The target was a bacterial NRDE family protein, with this sequence: MCLINLQFRNHPRYKLIIAANRDEFYSRPAAPAQFWNDEPSILAGRDLTQMGTWLGVTKQGRIAALTNFRDPTNLEAGSLSRGAVVKDFLASTSSPEDYLQSINPEQYAGFNLIVGDAEKLVYYNNIQNEFYTIPPGTHGLSNHFLNTPWPKVTRGKENLASYMAQTEEADLEELFGILSNADHAQDSHLPNTGVGLDLERMLSPIFIKTPDYGTRSATIVLISHDNILTFAERNFEKGLFKEDIVYDFKIK

The starting design was a 68-residue minibinder: RRRRRGRGRNGDDDDDLDDAIDEAIEKYKKSKAAVDLYTANGAPDEIINAAKKVYYYYVILLFYSDPR

The binder met the target mainly through its second helix and the tail after it. That helix lay against the target's Phe25, Val195, Leu199, Leu203 and Tyr213, while the tail reached a polar patch around target Glu24, Arg28, Asn68 and Arg82. The binder's first helix rested on target Leu75, in a loop. All structures and effects on binding described here were computed, and none was tested experimentally.

## Step 1: Position 67

The first edit was Pro67→Leu, at a tail residue that only grazed target Arg28. It was expected to help, and gave the best design so far.

Leucine made little contact either, but its surroundings shifted. Binder Asp66 traded a salt bridge with target Arg82 for one with Arg22, and binder Asp18 and Ile21 reached target Ser79. Removing proline's backbone constraint may have let the tail settle better.

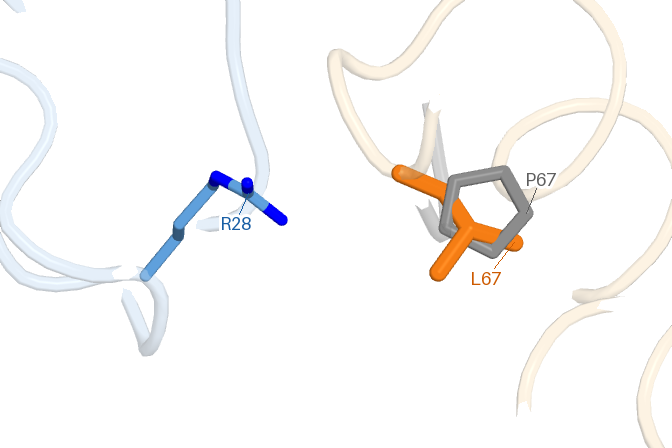
Pro67→Leu near target Arg28, with the old side chain gray, the new one orange and target residues blue. These views use one predicted model apiece and draw its polar contacts as dashes; the text goes by what most predictions agree on, which may be fewer bonds.

## Step 2: Position 21

Ile21→Phe changed a first-helix residue that packed against target Ser79. The edit was expected to hurt and was dropped.

Phenylalanine found no stable contact, and binder Asp18 lost its hydrogen bond to Ser79. The ring was probably a poor fit beside this loop.

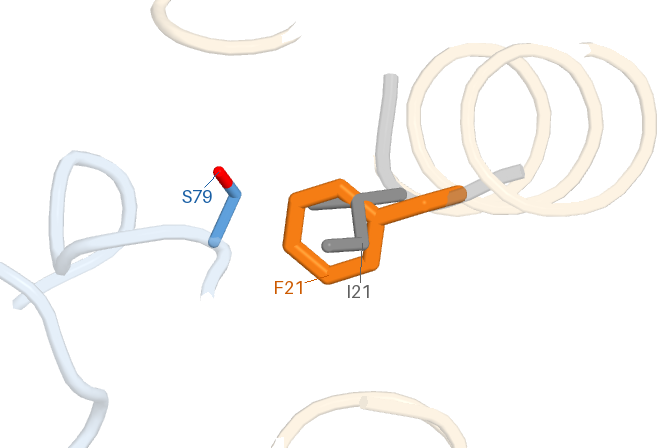
Ile21→Phe with target Ser79.

## Step 3: Positions 2, 28 and 61

Next came Arg2→Lys/Tyr28→Phe/Leu61→Tyr. Arg2 had brushed the target loop from Glu76 to Ser79, Tyr28 had rested on target Leu75, and Leu61 on target Phe25. Together the edits were expected to hurt, so none was kept.

Both new rings retained their partners, while Lys2 made no steady contact. These small differences did not explain the result.

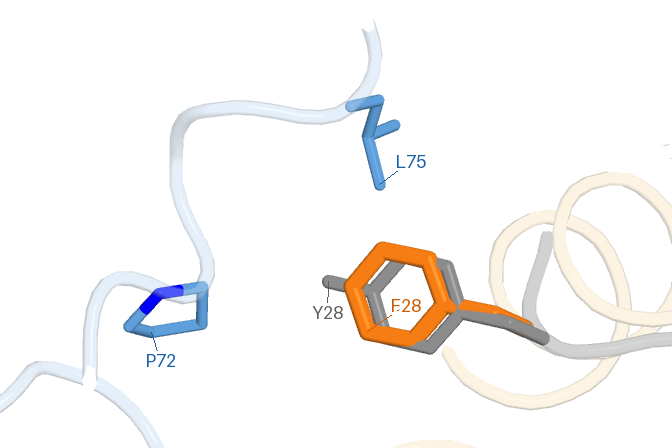
Tyr28→Phe with target Pro72 and Leu75.

## Step 4: Positions 18, 64 and 68

In Asp18→Gln/Tyr64→Phe/Arg68→Trp, all the original residues formed hydrogen bonds: Asp18 to target Ser79, Tyr64 to target Asn68 and Arg70, and Arg68 to target Ala77 and Arg82. The combination was set aside, as it was expected to hurt.

Gln18 kept its bond. Phe64, lacking a hydroxyl, lost the bond to Arg70, and Trp68 held only a backbone link to Arg82. Lost polar contacts were a plausible cause.

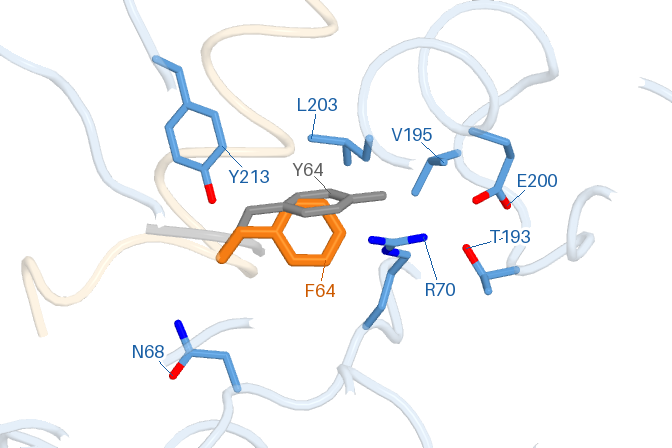
Tyr64→Phe with target Asn68, Arg70, Val195 and Leu203.

## Step 5: Positions 59, 61 and 65

This step tried Val59→Thr/Leu61→Lys/Ser65→Gly. Val59 had touched target Val195 and Leu199. Leu61 and Ser65 both lay against target Phe25, and Ser65's backbone bonded to target Asn68 and Arg82. The set was expected to hurt and went no further.

Thr59 and Lys61 preserved the packing, but Gly65 scarcely met the target. Glycine's flexibility may have loosened the tail, although no edit was isolated.

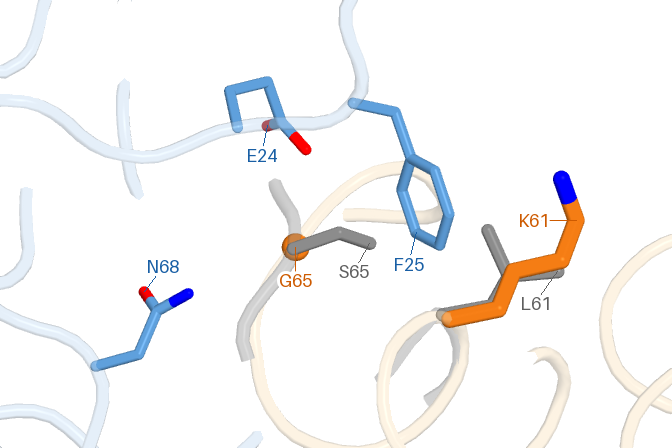
Ser65→Gly and Leu61→Lys with target Glu24, Phe25 and Asn68.

## Step 6: Position 60

Ile60→Phe enlarged a second-helix residue nestled among target Phe25, Leu199 and Tyr213. This single edit was expected to hurt badly, and isoleucine stayed.

The ring added contacts with target Met202 and Leu203, but the tail lost hydrogen bonds to target Asn68 and Arg82. Extra bulk likely displaced the neighboring residues. Touching more of the target need not mean fitting it better.

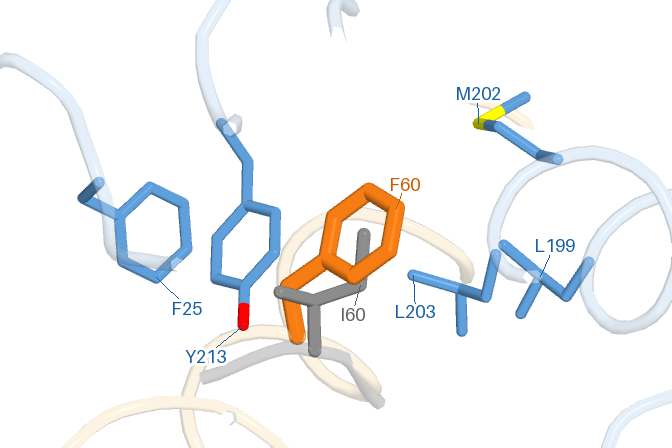
Ile60→Phe among target Phe25, Leu199, Met202, Leu203 and Tyr213.

## Step 7: Positions 27, 58 and 64

Of the residues changed by Lys27→Leu/Tyr58→Phe/Tyr64→Gln, only Tyr64 had steady target contacts, bonding to Asn68 and Arg70 and packing against Arg70 and Leu203. The edits were expected to help, and all entered the best design so far.

Gln64 kept those bonds, added one to target Asn143, and packed against Leu203 and Tyr213. Its amide can both donate and accept hydrogen bonds, which seemed to suit this partly polar spot. Leu27 and Phe58 stayed off the interface but could have contributed through the fold.

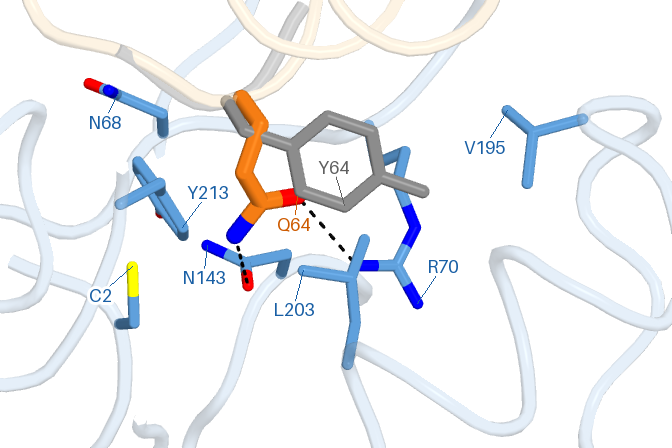
Tyr64→Gln with target Asn68, Arg70, Asn143, Leu203 and Tyr213.

## Step 8: Positions 65 and 68

Ser65→Tyr/Arg68→Tyr put rings in the tail. Ser65 had bonded through its backbone to target Asn68 and Arg82, while Arg68 had engaged target Ala77, Ser79, Arg82 and Ala109. Expected to hurt severely, the pair was discarded.

Tyr65 reached target Glu24 and Arg28 but lost Asn68, and Tyr68 touched only Ala109. Binder Asp66 also lost its salt bridge to target Arg22. The rings apparently disrupted the tail's polar network.

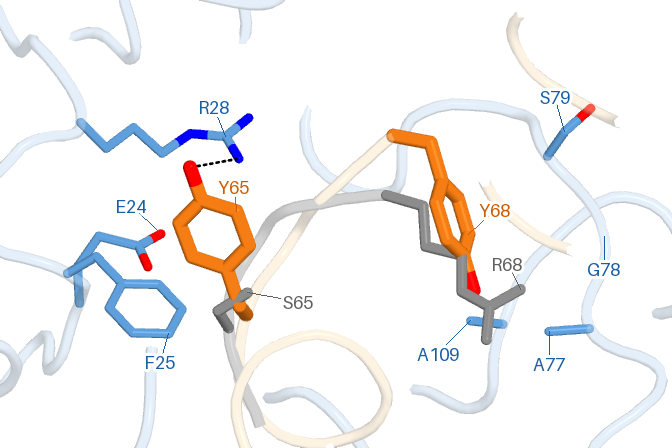
Arg68→Tyr and Ser65→Tyr with target Glu24, Phe25, Arg28, Ser79 and Ala109.

## Step 9: Positions 25, 65 and 66

The next edits were Ile25→Lys/Ser65→Gln/Asp66→Trp. Ile25 had packed against target Leu75 and Ser65 against target Phe25. Asp66 had paired with target Arg22 and bonded to Glu24, Arg28 and Asn68. These changes too were expected to hurt greatly and were rejected.

Lys25 and Gln65 gained hydrogen bonds, but Trp66 moved toward target Leu75, Ala77 and Arg82. The new contacts probably could not replace the aspartate's network.

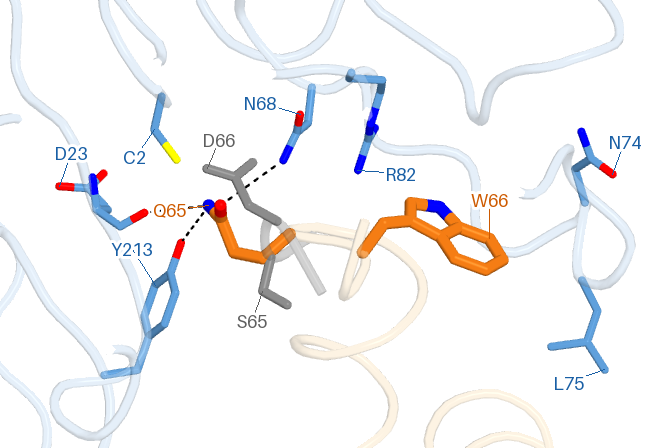
Asp66→Trp and Ser65→Gln with target Asp23, Asn68, Leu75, Arg82 and Tyr213, the old binder overlaid on the new pose.

## Step 10: Positions 27 and 64

Leu27→Gln/Gln64→Tyr altered a residue off the interface and another that bonded to target Asn68, Arg70 and Asn143. The pair was expected to hurt, leaving the best design so far unchanged.

The restored tyrosine missed Asn143 and Tyr213, and binder Asp66 lost its bond to target Asn68. This supported glutamine at position 64, though position 27 had changed too.

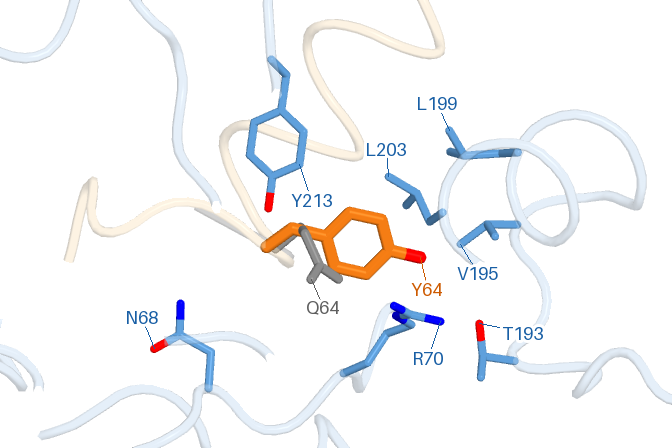
Gln64→Tyr with target Asn68, Arg70, Leu203 and Tyr213.

## Step 11: Positions 65 and 66

Ser65→His/Asp66→Tyr replaced the neighbors that tied the tail to target Arg22, Asn68 and Arg82. The edits were expected to hurt heavily and were not retained.

The binder could not be placed reliably, so its contacts were unknown. Added bulk or the lost negative charge might have been responsible.

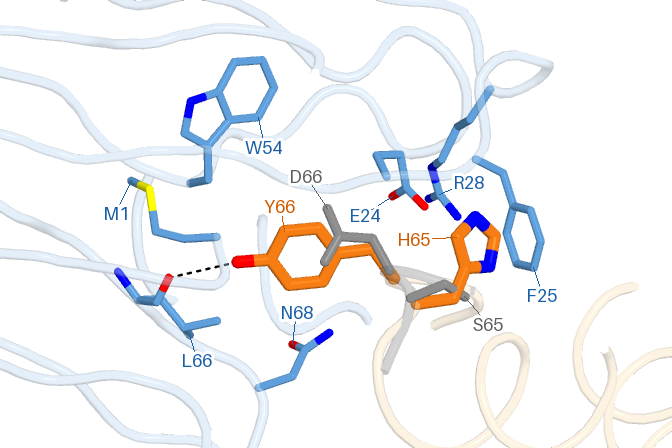
Asp66→Tyr and Ser65→His with target Glu24, Phe25, Arg28 and Asn68.

## Step 12: Position 44

Pro44→Ser changed a binder loop residue with no lasting target contact. It was expected to make little difference, and proline remained.

Serine also stayed clear of the target, which likely explained the indifference.

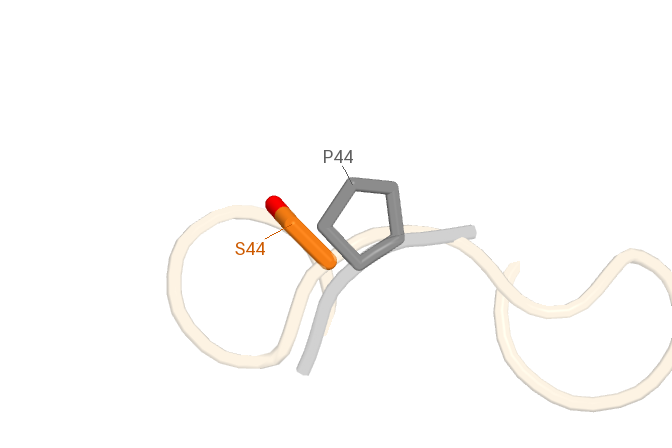
Pro44→Ser, with no target residue close enough to draw.

## Step 13: Positions 59 and 63

Val59→Thr/Phe63→Met edited the second helix, where Val59 met target Val195 and Leu199, and Phe63 met target Asp71, Pro72 and Leu75. This pair was expected to help and produced the new best design so far.

Thr59 kept valine's partners, while Met63 exchanged Asp71 for Arg70. Nearby, binder Tyr55 bonded to target Val195's backbone, Tyr56 reached target Met202, and Leu62 reached target Leu75. Flexible methionine may have let the helix sit closer, but either edit could have contributed. Threonine's return also showed that an edit from an unfavorable set, as in step 5, can belong to a favorable one.

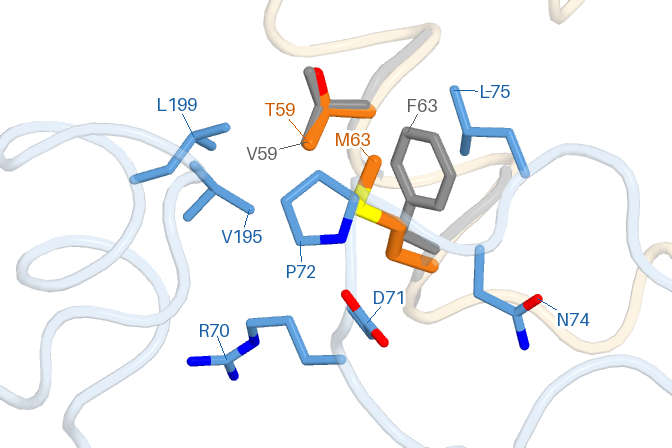
Phe63→Met and Val59→Thr with target Arg70, Pro72, Leu75, Val195 and Leu199.

## Step 14: Positions 63 and 66

With Met63→Phe/Asp66→Tyr, the residues replaced were the methionine against target Arg70, Pro72 and Leu75 and the aspartate paired with target Arg22. The change was expected to hurt markedly and was abandoned.

Phe63 resumed its earlier contacts. Tyr66 packed against target Trp54, Leu66 and Asn68 but lost the salt bridge and the bond to Asn68. Since earlier designs had tolerated Phe63, tyrosine was the likelier cause.

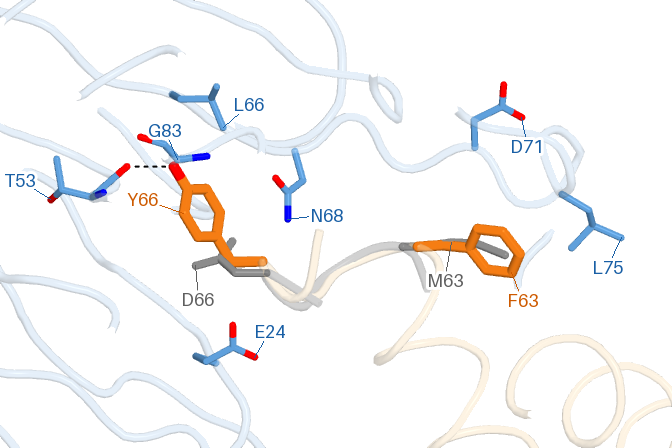
Asp66→Tyr and Met63→Phe with target Glu24, Leu66, Asn68, Asp71 and Leu75.

## Step 15: Positions 29 and 64

Lys29→Arg/Gln64→Thr changed a lysine that formed a salt bridge with target Glu76 and the glutamine bonded to target Arg70 and Asn143. The edits were expected to hurt, and neither was carried forward.

Arg29 preserved the bridge. Thr64 bonded to target Tyr213 but lost Arg70, Asn143 and Leu203, probably because it was too short.

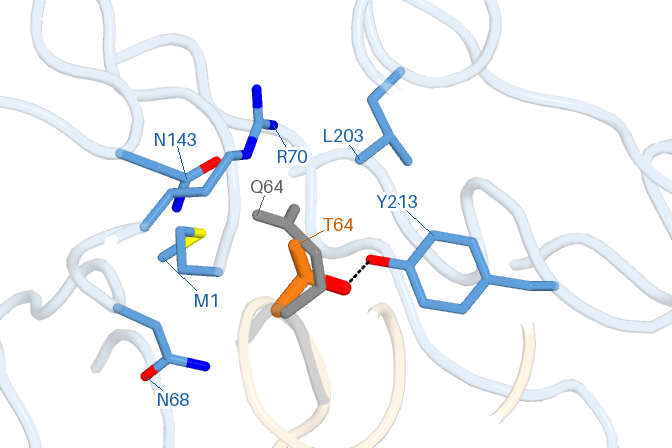
Gln64→Thr with target Asn68, Arg70, Asn143, Leu203 and Tyr213.

## Step 16: Positions 21, 25 and 59

Ile21→Leu/Ile25→Met/Thr59→Asn involved both helices. Ile21 had rested on target Ser79, Ile25 on target Leu75, and Thr59 on target Val195 and Leu199. The set was expected to hurt sharply and was dropped.

No dependable placement of the binder emerged. All the original side chains were branched next to the backbone, so that shape may have mattered, but the cause remained unresolved.

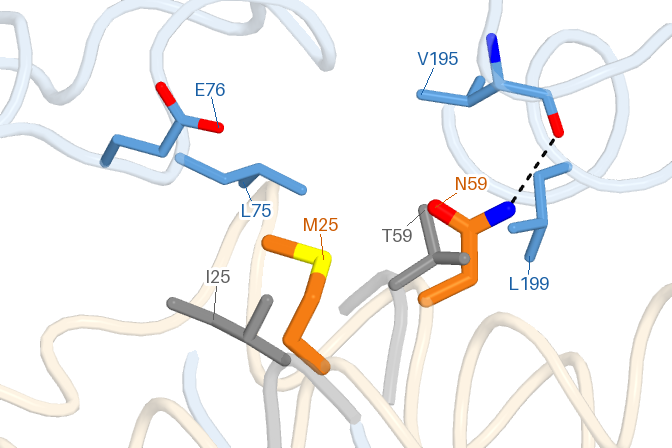
Thr59→Asn and Ile25→Met with target Leu75, Glu76, Val195 and Leu199.

## What this target wants

The best design overall came from step 13 and carried Lys27→Leu/Tyr58→Phe/Val59→Thr/Phe63→Met/Tyr64→Gln/Pro67→Leu. Its interface was modeled with confidence, and it was predicted to bind far better than the starting design.

Its sequence was: RRRRRGRGRNGDDDDDLDDAIDEAIELYKKSKAAVDLYTANGAPDEIINAAKKVYYYFTILLMQSDLR

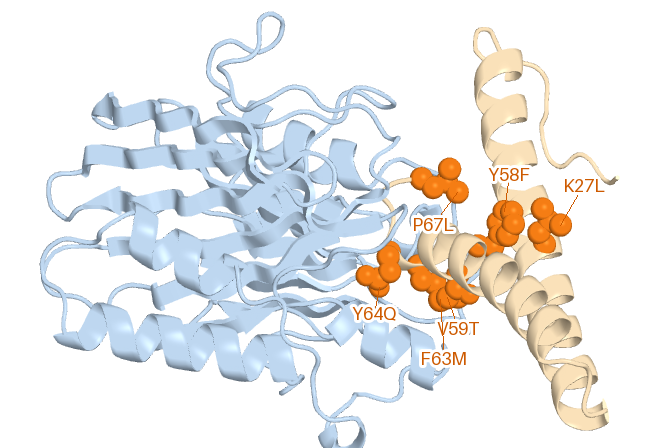
The final complex, with the target pale blue, the binder pale orange and side chains that differ from the start as orange spheres.

The predictions favored a closely fitted second helix. Binder Tyr56, Tyr57, Thr59, Ile60 and Leu61 covered the target's hydrophobic surface around Phe25, Val195 and Leu199, with a compact branched residue at 59 and isoleucine preferred over phenylalanine at 60. Binder Ile25, Tyr28, Leu62 and flexible Met63 supplied nonpolar packing around target Leu75. Ile21 sat against target Ser79, and Lys29 and Lys52 offered positive charges to target Glu76 and Asp198.

From the helix end into the tail, the predictions favored polar side chains: glutamine at 64 to reach target Arg70 and Asn143, a small serine at 65, aspartate at 66 to pair with target Arg22, and arginine at 68 along the target loop from Leu75 to Arg82. Leucine was preferred over proline at 67. The main things to avoid were aromatic rings at 21, 60, 65, 66 and 68, although the tail positions were judged only in combinations, and any added packing that cost the tail its hydrogen bonds.